A glutamate on a strand of the target, a peptidase M15A C-terminal domain-containing protein, stood out in this site: an asparagine, an arginine, a lysine and a tyrosine of the starting nanobody all converged on it. All structures and outcomes described here were predicted by computer, and none was tested at the bench.

Target sequence: MLLRDTANFKIVKFACQHCGALKLDLALLMLAQALREHFGEPLKVESGYRCPVHNKAVGGAENSRHLHGDAVDLHLLNKDRGNFQKLQKLYDTALALNPNGGVGLYDWGVHVDTRGEKARWDYRSDKYKEVMGKMDV

Starting nanobody: QVQLVESGGALVQPGGSLRLSCAASGFSVLFHNMRWYRQAPGKEREWVAGMEKFDGETSYEDSVKGRFTISRDDARNTVYLQMNSLKPEDTAVYYCNVYLSPHYWGQGTQVTVSS

In silico complex, binder last:
Amino acid sequence: MLLRDTANFKIVKFACQHCGALKLDLALLMLAQALREHFGEPLKVESGYRCPVHNKAVGGAENSRHLHGDAVDLHLLNKDRGNFQKLQKLYDTALALNPNGGVGLYDWGVHVDTRGEKARWDYRSDKYKEVMGKMDV
Amino acid sequence: QVQLVESGGALVQPGGSLRLSCAASGFSVLFHNMRWYRQAPGKEREWVAGMEKFDGETSYEDSVKGRFTISRDDARNTVYLQMNSLKPEDTAVYYCNVYLSPHYWGQGTQVTVSS
Repeated sequence: MLLRDTANFKIVKFACQHCGALKLDLALLMLAQALREHFGEPLKVESGYRCPVHNKAVGGAENSRHLHGDAVDLHLLNKDRGNFQKLQKLYDTALALNPNGGVGLYDWGVHVDTRGEKARWDYRSDKYKEVMGKMDV
Repeated sequence: QVQLVESGGALVQPGGSLRLSCAASGFSVLFHNMRWYRQAPGKEREWVAGMEKFDGETSYEDSVKGRFTISRDDARNTVYLQMNSLKPEDTAVYYCNVYLSPHYWGQGTQVTVSS
């Protein structure tokens, strides 16, 4: 299958924010599209591929999946910022669709990756954890 | 070093126009989702307008649609907010924003709409 835009995602949005280079795993793109469809509302690609320079600059881990082009940070839309119910729905959807990859939970949305093994983390602020409560990890 | 510097805030009469600028350094405005926020006294900071990385697709909060226009000049690495038909409720400090894990903000520029 050729790598091209999906119904809801332009592949250029996954390009490195430092150098503009694109590395994008097809399995990741398909996961992002499925997540959008099951979530039922638009999502923003904030970060996809990170070149080594950019990954270091943003404090990314040395083994970050963003370095491989098989990870994406999906943000809720600007108007949905602070909507705890939508964030919960997004996280639950990501867990259901990505049982064998990485899912990270943040105030802004989720990180998902196709690393081939389960990884879970919760980096929400204390405010969000207080309001939303416990999440499965 | 990431830096955002807003300018162009002023006192204007209702119905007036104003153009805000956000000069960015340490990253390319073309490659990043750029946003304008505003904060009125005693209120939460609220999103106003956004411009998508690369293709430049724009979005606006409902109360400013048709009156405000976000744009960017890639060569100057600068984002603008053209504000027309200003109302007293537009009075706020306006902030430019980029997310580079974490969010970065400028110092803000004051817009006051008053007779």

Numbering runs sequentially along each chain and follows no antibody scheme. The glutamate was target Glu46. Around it, the binder's CDR1 lay against the target loop from Gln17 to Gly20, CDR2 faced target Lys10, Lys13 and Lys44, and CDR3 reached target His75 and Trp108. Each mutant was compared with the baseline, the best design up to that point.

## Mutant 1: position 31

The first swap put tyrosine in place of Phe31, a CDR1 residue that rested against target Gln17, His18, Cys19 and Gly20. With this swap, affinity was predicted to stay about where it was.

Tyr31 covered the same residues and made a backbone hydrogen bond to target Gln17, while binder Arg35 settled against target Asn78. The added hydroxyl apparently contributed little, and the starting design remained the baseline.

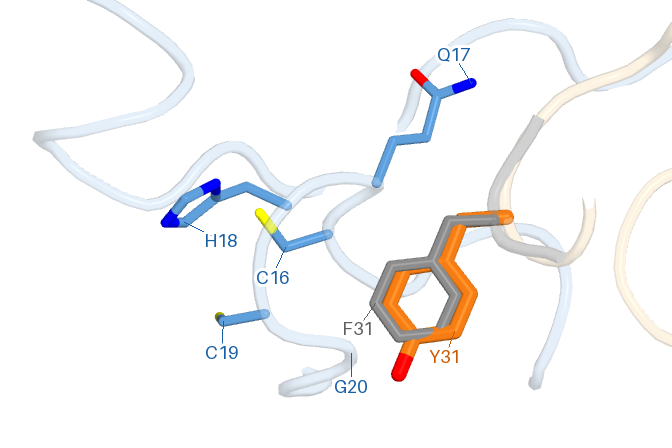
Tyrosine (orange) in place of binder Phe31 (gray), beside target Cys16 to Gly20 (blue). In every panel, a dashed line is a polar contact in that particular model; the description keeps to bonds found in a majority of the models.

## Mutant 2: position 103

This mutant had phenylalanine in place of His103, in CDR3, where the histidine only grazed target Arg81. Predicted binding after the swap was stronger.

Phe103 packed against target Arg81 and Trp108, and binder Arg35 gained packing with target Asn78. A nonpolar ring is easier to strip of water than histidine, which probably suited the tryptophan and the arginine's hydrocarbon stem. Phe103 was carried forward.

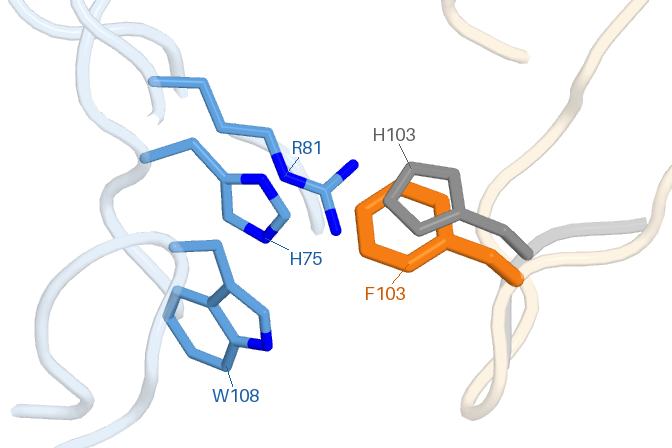
Phenylalanine in place of binder His103, with target His75, Arg81 and Trp108.

## Mutant 3: position 33

Next came tyrosine in place of Asn33. This CDR1 asparagine lay against target Glu46 and hydrogen-bonded to it and to the backbone of target Val45. The swap greatly weakened predicted affinity.

The complex could not be modelled reliably, so no new contacts could be read. A small amide fits close to a strand, where a bulky ring probably could neither fit nor supply the same hydrogen bonds. The baseline kept Asn33.

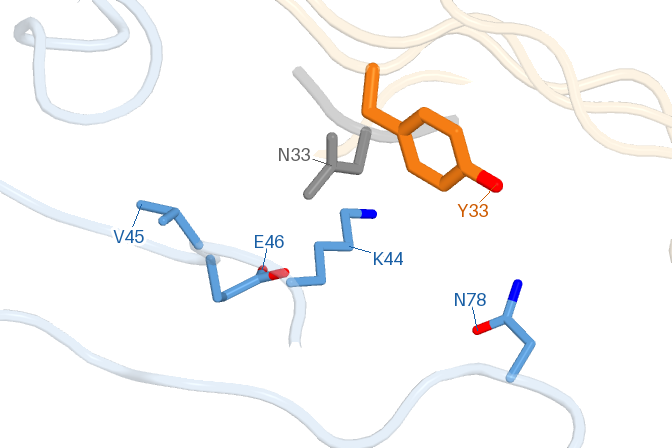
Tyrosine in place of binder Asn33, with target Lys44, Val45, Glu46 and Asn78.

## Mutant 4: position 31

Here glutamate stood in place of Phe31, which lay along target Gln17 to Gly20 with a backbone hydrogen bond to Gln17. With this change, affinity was expected to fall sharply.

No dependable binding arrangement emerged. Since tyrosine had been tolerated, the likely trouble was trading a broad packing surface for a charge that is costly to bury. The swap was dropped.

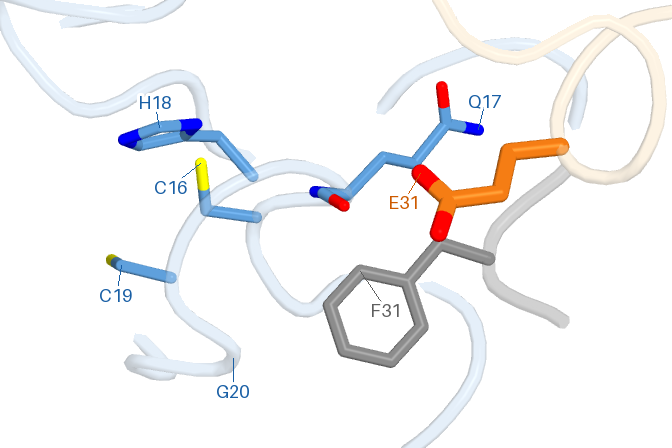
Glutamate in place of binder Phe31, beside target Cys16 to Gly20.

## Mutant 5: positions 33, 100 and 103

This mutant combined tyrosine in place of Asn33 with isoleucine in place of both Leu100 and Phe103. On the target, the asparagine had bonded to Val45 and Glu46, the leucine had touched Val58, and the phenylalanine had met Arg81 and Trp108. Modelled binding afterward was much weaker.

The nanobody's placement was uncertain. Tyr33 alone had been enough for a large loss, so nothing could be concluded about either isoleucine. None of the swaps was kept.

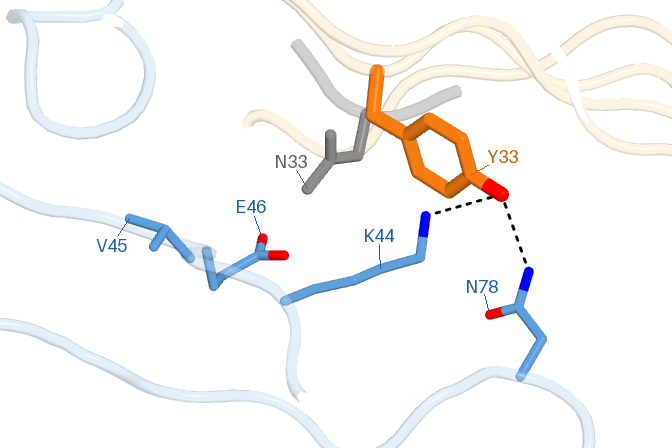
Tyrosine in place of binder Asn33, near target Lys44 to Glu46 and Asn78.

## Mutant 6: position 31

Tyrosine in place of Phe31 returned, now alongside Phe103. The old ring again lay on target Gln17 to Gly20. The swap left predicted affinity essentially as it was.

Tyr31 preserved that packing and the backbone hydrogen bond to target Gln17, although binder Leu100 lost touch with target Val58. The loop seemed to accept either ring, and the baseline was unchanged.

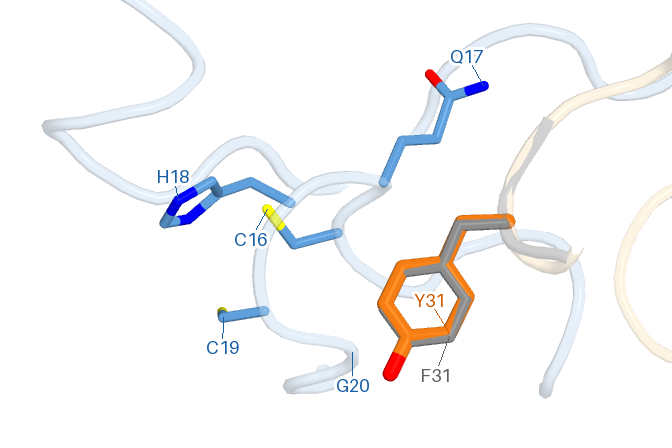
Tyrosine in place of binder Phe31, with target Cys16, Gln17, His18, Cys19 and Gly20.

## Mutant 7: positions 53, 54 and 99

The swaps were serine in place of Lys53, leucine in place of Phe54 and phenylalanine in place of Tyr99. In CDR2, Lys53 had hydrogen-bonded to the target backbone at Lys13, Val45 and Glu46, and Phe54 had covered target Val12, Lys13 and Ala15. In CDR3, Tyr99 had sat against target Glu46, His75 and Trp108, hydrogen-bonding to the last. With these changes, affinity was predicted to drop steeply.

There was no trustworthy model of the new interface. Serine lacks lysine's reach, leucine is not aromatic and phenylalanine has no hydroxyl, so any of them might have contributed. The baseline stood.

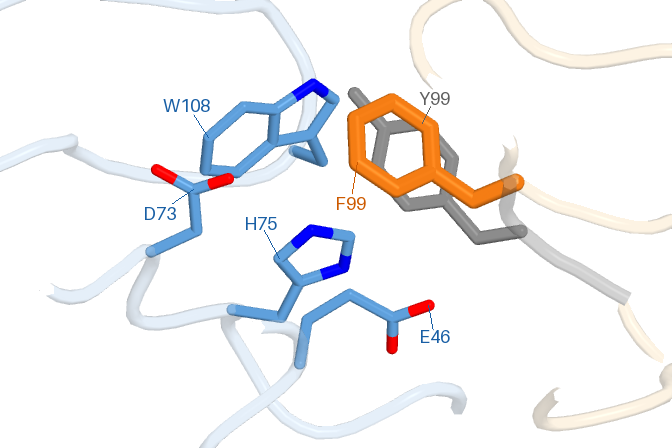
Phenylalanine in place of binder Tyr99, with target Glu46, Asp73, His75 and Trp108.

## Mutant 8: position 55

This mutant carried glycine in place of Asp55, a CDR2 residue that formed salt bridges with target Lys10 and Lys13. Computed binding after the swap was far weaker.

The binder could not be positioned with confidence. Glycine removed a negative charge facing a positive patch and may also have loosened the loop. Asp55 stayed.

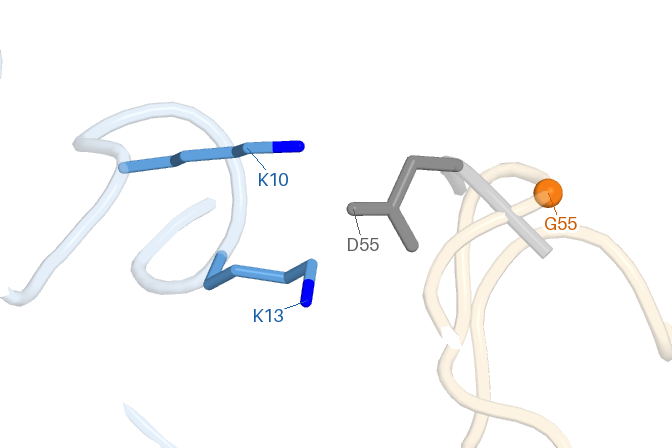
Glycine in place of binder Asp55, overlaid on the earlier design's pose, with target Lys10 and Lys13.

## Mutant 9: position 103

Tryptophan went in place of Phe103, which had leaned on target Arg81 and Trp108. The swap made no clear difference to predicted affinity.

Trp103 retained those neighbors and also reached target His75. There seemed to be room for a larger ring, but wider contact brought no evident benefit. The baseline kept Phe103.

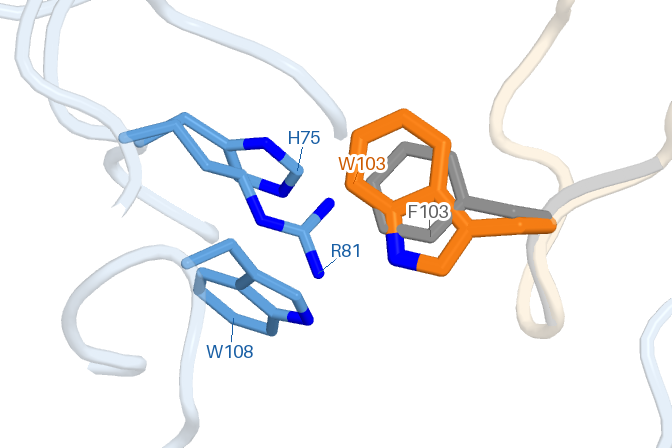
Tryptophan in place of binder Phe103, with target His75, Arg81 and Trp108.

## Mutant 10: position 59

The swap was alanine in place of Ser59, a CDR2 residue that just brushed target Asn78. With alanine there, affinity was expected to decrease.

Ala59 had no consistent target partner. In CDR3, Leu100 lost target Val58 and Phe103 lost target Trp108. The serine hydroxyl may have helped seat the binder, though its own faint contact did not explain the loss. Ser59 was retained.

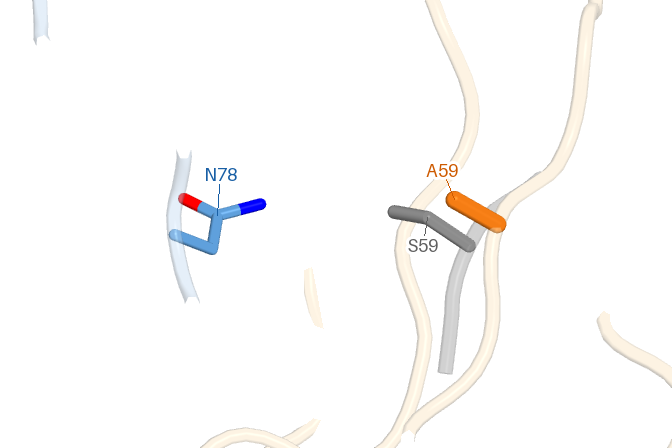
Alanine in place of binder Ser59, near target Asn78.

## Mutant 11: position 32

This mutant had threonine in place of His32, a CDR1 residue that pressed against target Gln17. Predicted binding after the swap was much stronger.

Thr32 itself hardly reached Gln17, but other contacts shifted. Binder Ser28 gained a backbone-to-backbone hydrogen bond with target Gln17, and binder Tyr99 gained a backbone hydrogen bond to that glutamine and packing against target Asp73. Meanwhile Tyr99 lost its hydrogen bond to target Trp108, and binder Phe31 and Phe54 parted from target His18 and Ala15, respectively. The smaller side chain probably let the surrounding loops settle around Gln17. Thr32 joined Phe103 in the baseline.

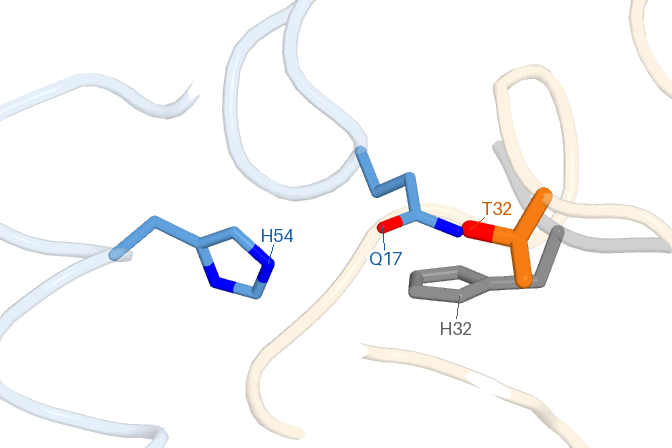
Threonine in place of binder His32, with target Gln17 and His54.

## Mutant 12: position 103

Tyrosine was put in place of Phe103, which now lay against target His75 and Trp108. This left computed affinity about as it was.

Tyr103 packed only on Trp108, and its hydroxyl found no bonding partner on the target. Keeping a ring against the tryptophan was apparently sufficient. Phe103 remained.

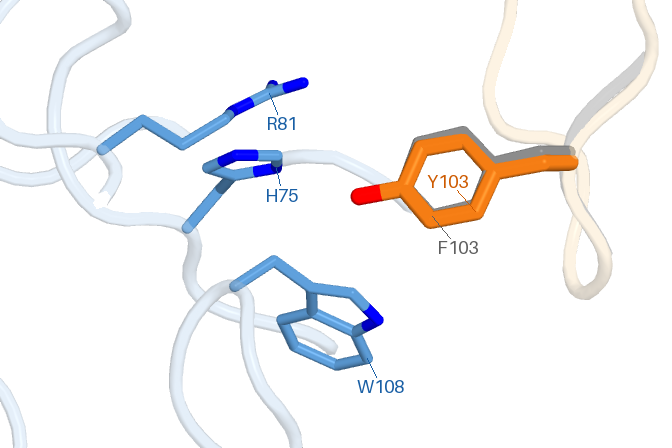
Tyrosine in place of binder Phe103, with target His75, Arg81 and Trp108.

## Mutant 13: positions 31, 33 and 55

This mutant had leucine in place of Phe31, arginine in place of Asn33 and tyrosine in place of Asp55. On the target, the phenylalanine had touched Gln17 and Gly20, the asparagine had engaged Lys44 to Glu46, and the aspartate had paired with Lys10 and Lys13. With these swaps, affinity was predicted to decrease greatly.

The modelled complex was too uncertain to interpret. Plausibly, arginine crowded the strand and brought positive charge near target Lys44, while tyrosine could not replace the salt bridges. The effects could not be separated, and no swap was kept.

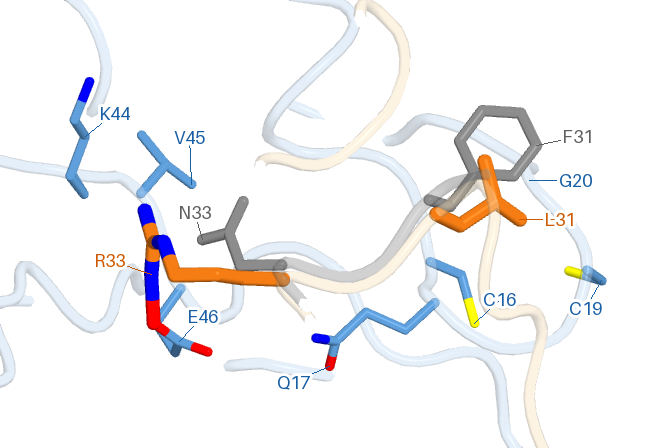
Arginine in place of binder Asn33 and leucine in place of Phe31, with target Gln17, Gly20 and Lys44 to Glu46.

## Mutant 14: positions 31, 55 and 100

Leucine in place of Phe31 came with glycine in place of Asp55 and isoleucine in place of Leu100. The old target partners were Gln17 and Gly20 for Phe31, Lys10 and Lys13 for Asp55, and Gln17 and His54 for Leu100. Modelled binding afterward was weaker.

Leu31 kept the ring's partners, Ile100 touched target His54 and Val58, and Gly55 made no lasting contact. The missing salt bridges were the likeliest cause. The loss was milder than with Gly55 alone, perhaps because Thr32 or the accompanying swaps cushioned it. The baseline did not change.

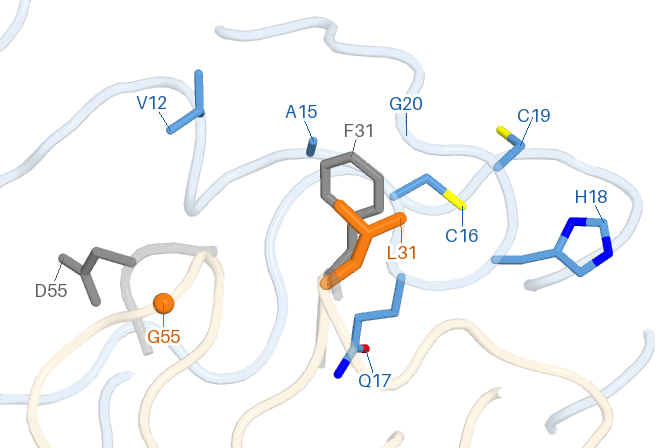
Leucine in place of binder Phe31 and glycine in place of Asp55, with target Val12 and Ala15 to Gly20.

## Mutant 15: positions 31, 54 and 101

The swaps were tyrosine in place of Phe31, valine in place of Phe54 and glycine in place of Ser101. Phe31 had touched target Gln17 and Gly20, Phe54 had covered target Val12 and Lys13, and Ser101, in CDR3, had hydrogen-bonded to target Arg50 and Asp73. Together the swaps improved predicted affinity.

Tyr31 added target Ala15, Val54 kept only target Val12, and Gly101 scarcely reached the serine's partners. Binder Pro102 gained packing against target Val58. Glycine may have let CDR3 settle differently, and hydrogen bonds that compete with water can be cheap to lose, but no single swap could be credited. All three entered the baseline.

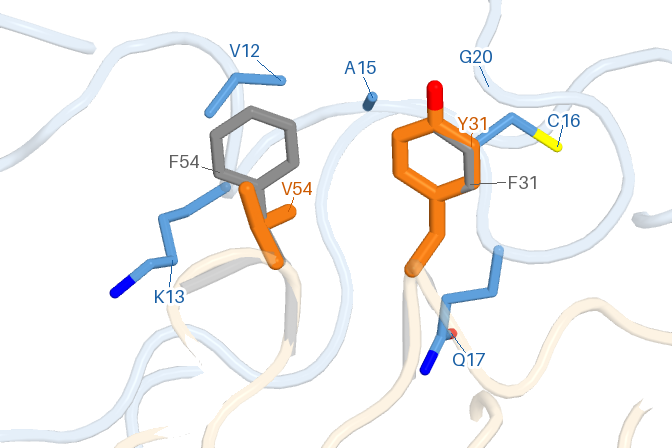
Tyrosine in place of binder Phe31 and valine in place of Phe54, with target Val12, Lys13, Ala15, Gln17 and Gly20.

## Mutant 16: position 30

Phenylalanine went in place of Leu30, a CDR1 residue without a stable target contact. With this swap, affinity was expected to hold roughly level.

Phe30 found no partner either, and binder Phe103 lost contact with target His75. The position probably lay too far from the target for a ring to help. Leu30 stayed.

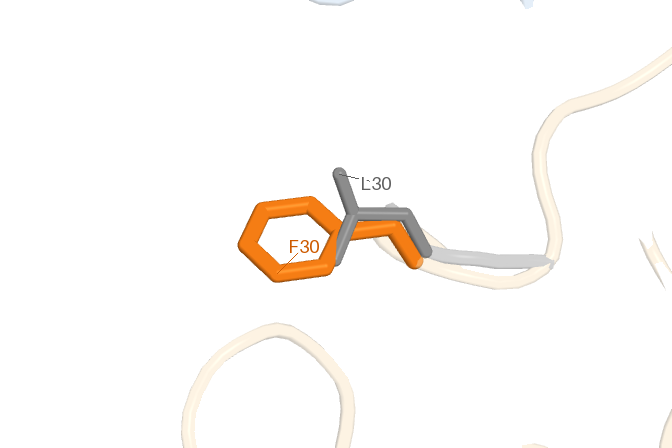
Phenylalanine in place of binder Leu30, with no target residue near enough to draw.

## Mutant 17: positions 26, 31 and 103

This mutant had phenylalanine in place of both Gly26 and Tyr31, and tyrosine in place of Phe103. Gly26, in CDR1, had skimmed target His18 and His54, Tyr31 had covered target Ala15, Gln17 and Gly20, and Phe103 had met target His75 and Trp108. Predicted binding afterward was about the same.

Phe26 lay against target His18, Val53, His54 and Ala57, with a backbone hydrogen bond to His18. Phe31 lost target Gln17, and Tyr103 added a hydrogen bond to target His75. Binder Leu100 traded packing on target His54 for a backbone hydrogen bond, and binder Arg35 came near the similarly charged target Lys44. Gains and costs may have cancelled, and the baseline was kept.

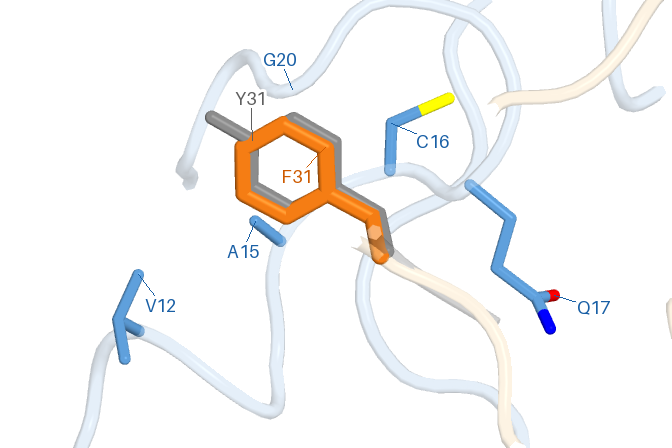
Phenylalanine in place of binder Tyr31, with target Val12, Ala15, Cys16, Gln17 and Gly20.

## The design and its site

The best design was mutant 15, predicted to bind far more strongly than the start. It carried Tyr31, Thr32, Val54, Gly101 and Phe103.

Final nanobody: QVQLVESGGALVQPGGSLRLSCAASGFSVLYTNMRWYRQAPGKEREWVAGMEKVDGETSYEDSVKGRFTISRDDARNTVYLQMNSLKPEDTAVYYCNVYLGPFYWGQGTQVTVSS

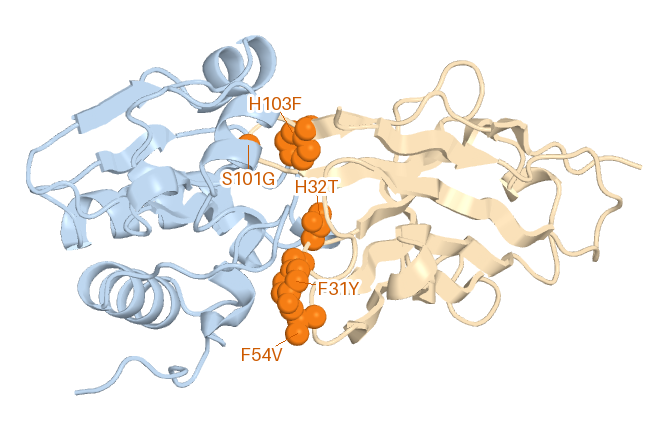
The whole final complex, with the target pale blue, the binder pale orange and the side chains that differ from the start as orange spheres.

The predictions favored a polar center, with binder Asn33 and Lys53 bonding to the target strand, Arg35 pairing with target Glu46, and Tyr99 lying between that glutamate and target Asp73, His75 and Trp108. Acidic binder residues at 52 and 55 answered the target's lysines. Of these positions, only 33 and 55 were changed alone.

Around that center, the predictions favored a binder with phenylalanine or tyrosine at 31, the smaller threonine over histidine at 32, and phenylalanine, tyrosine or tryptophan at 103 against target Trp108. Val54 and Gly101 were supported only together with Tyr31, and extra bulk at 30 earned nothing. The changes to avoid, as modelled, were a bulky residue at 33, a negative charge at 31, and removal of the carboxylate at 55 or the hydroxyl at 59.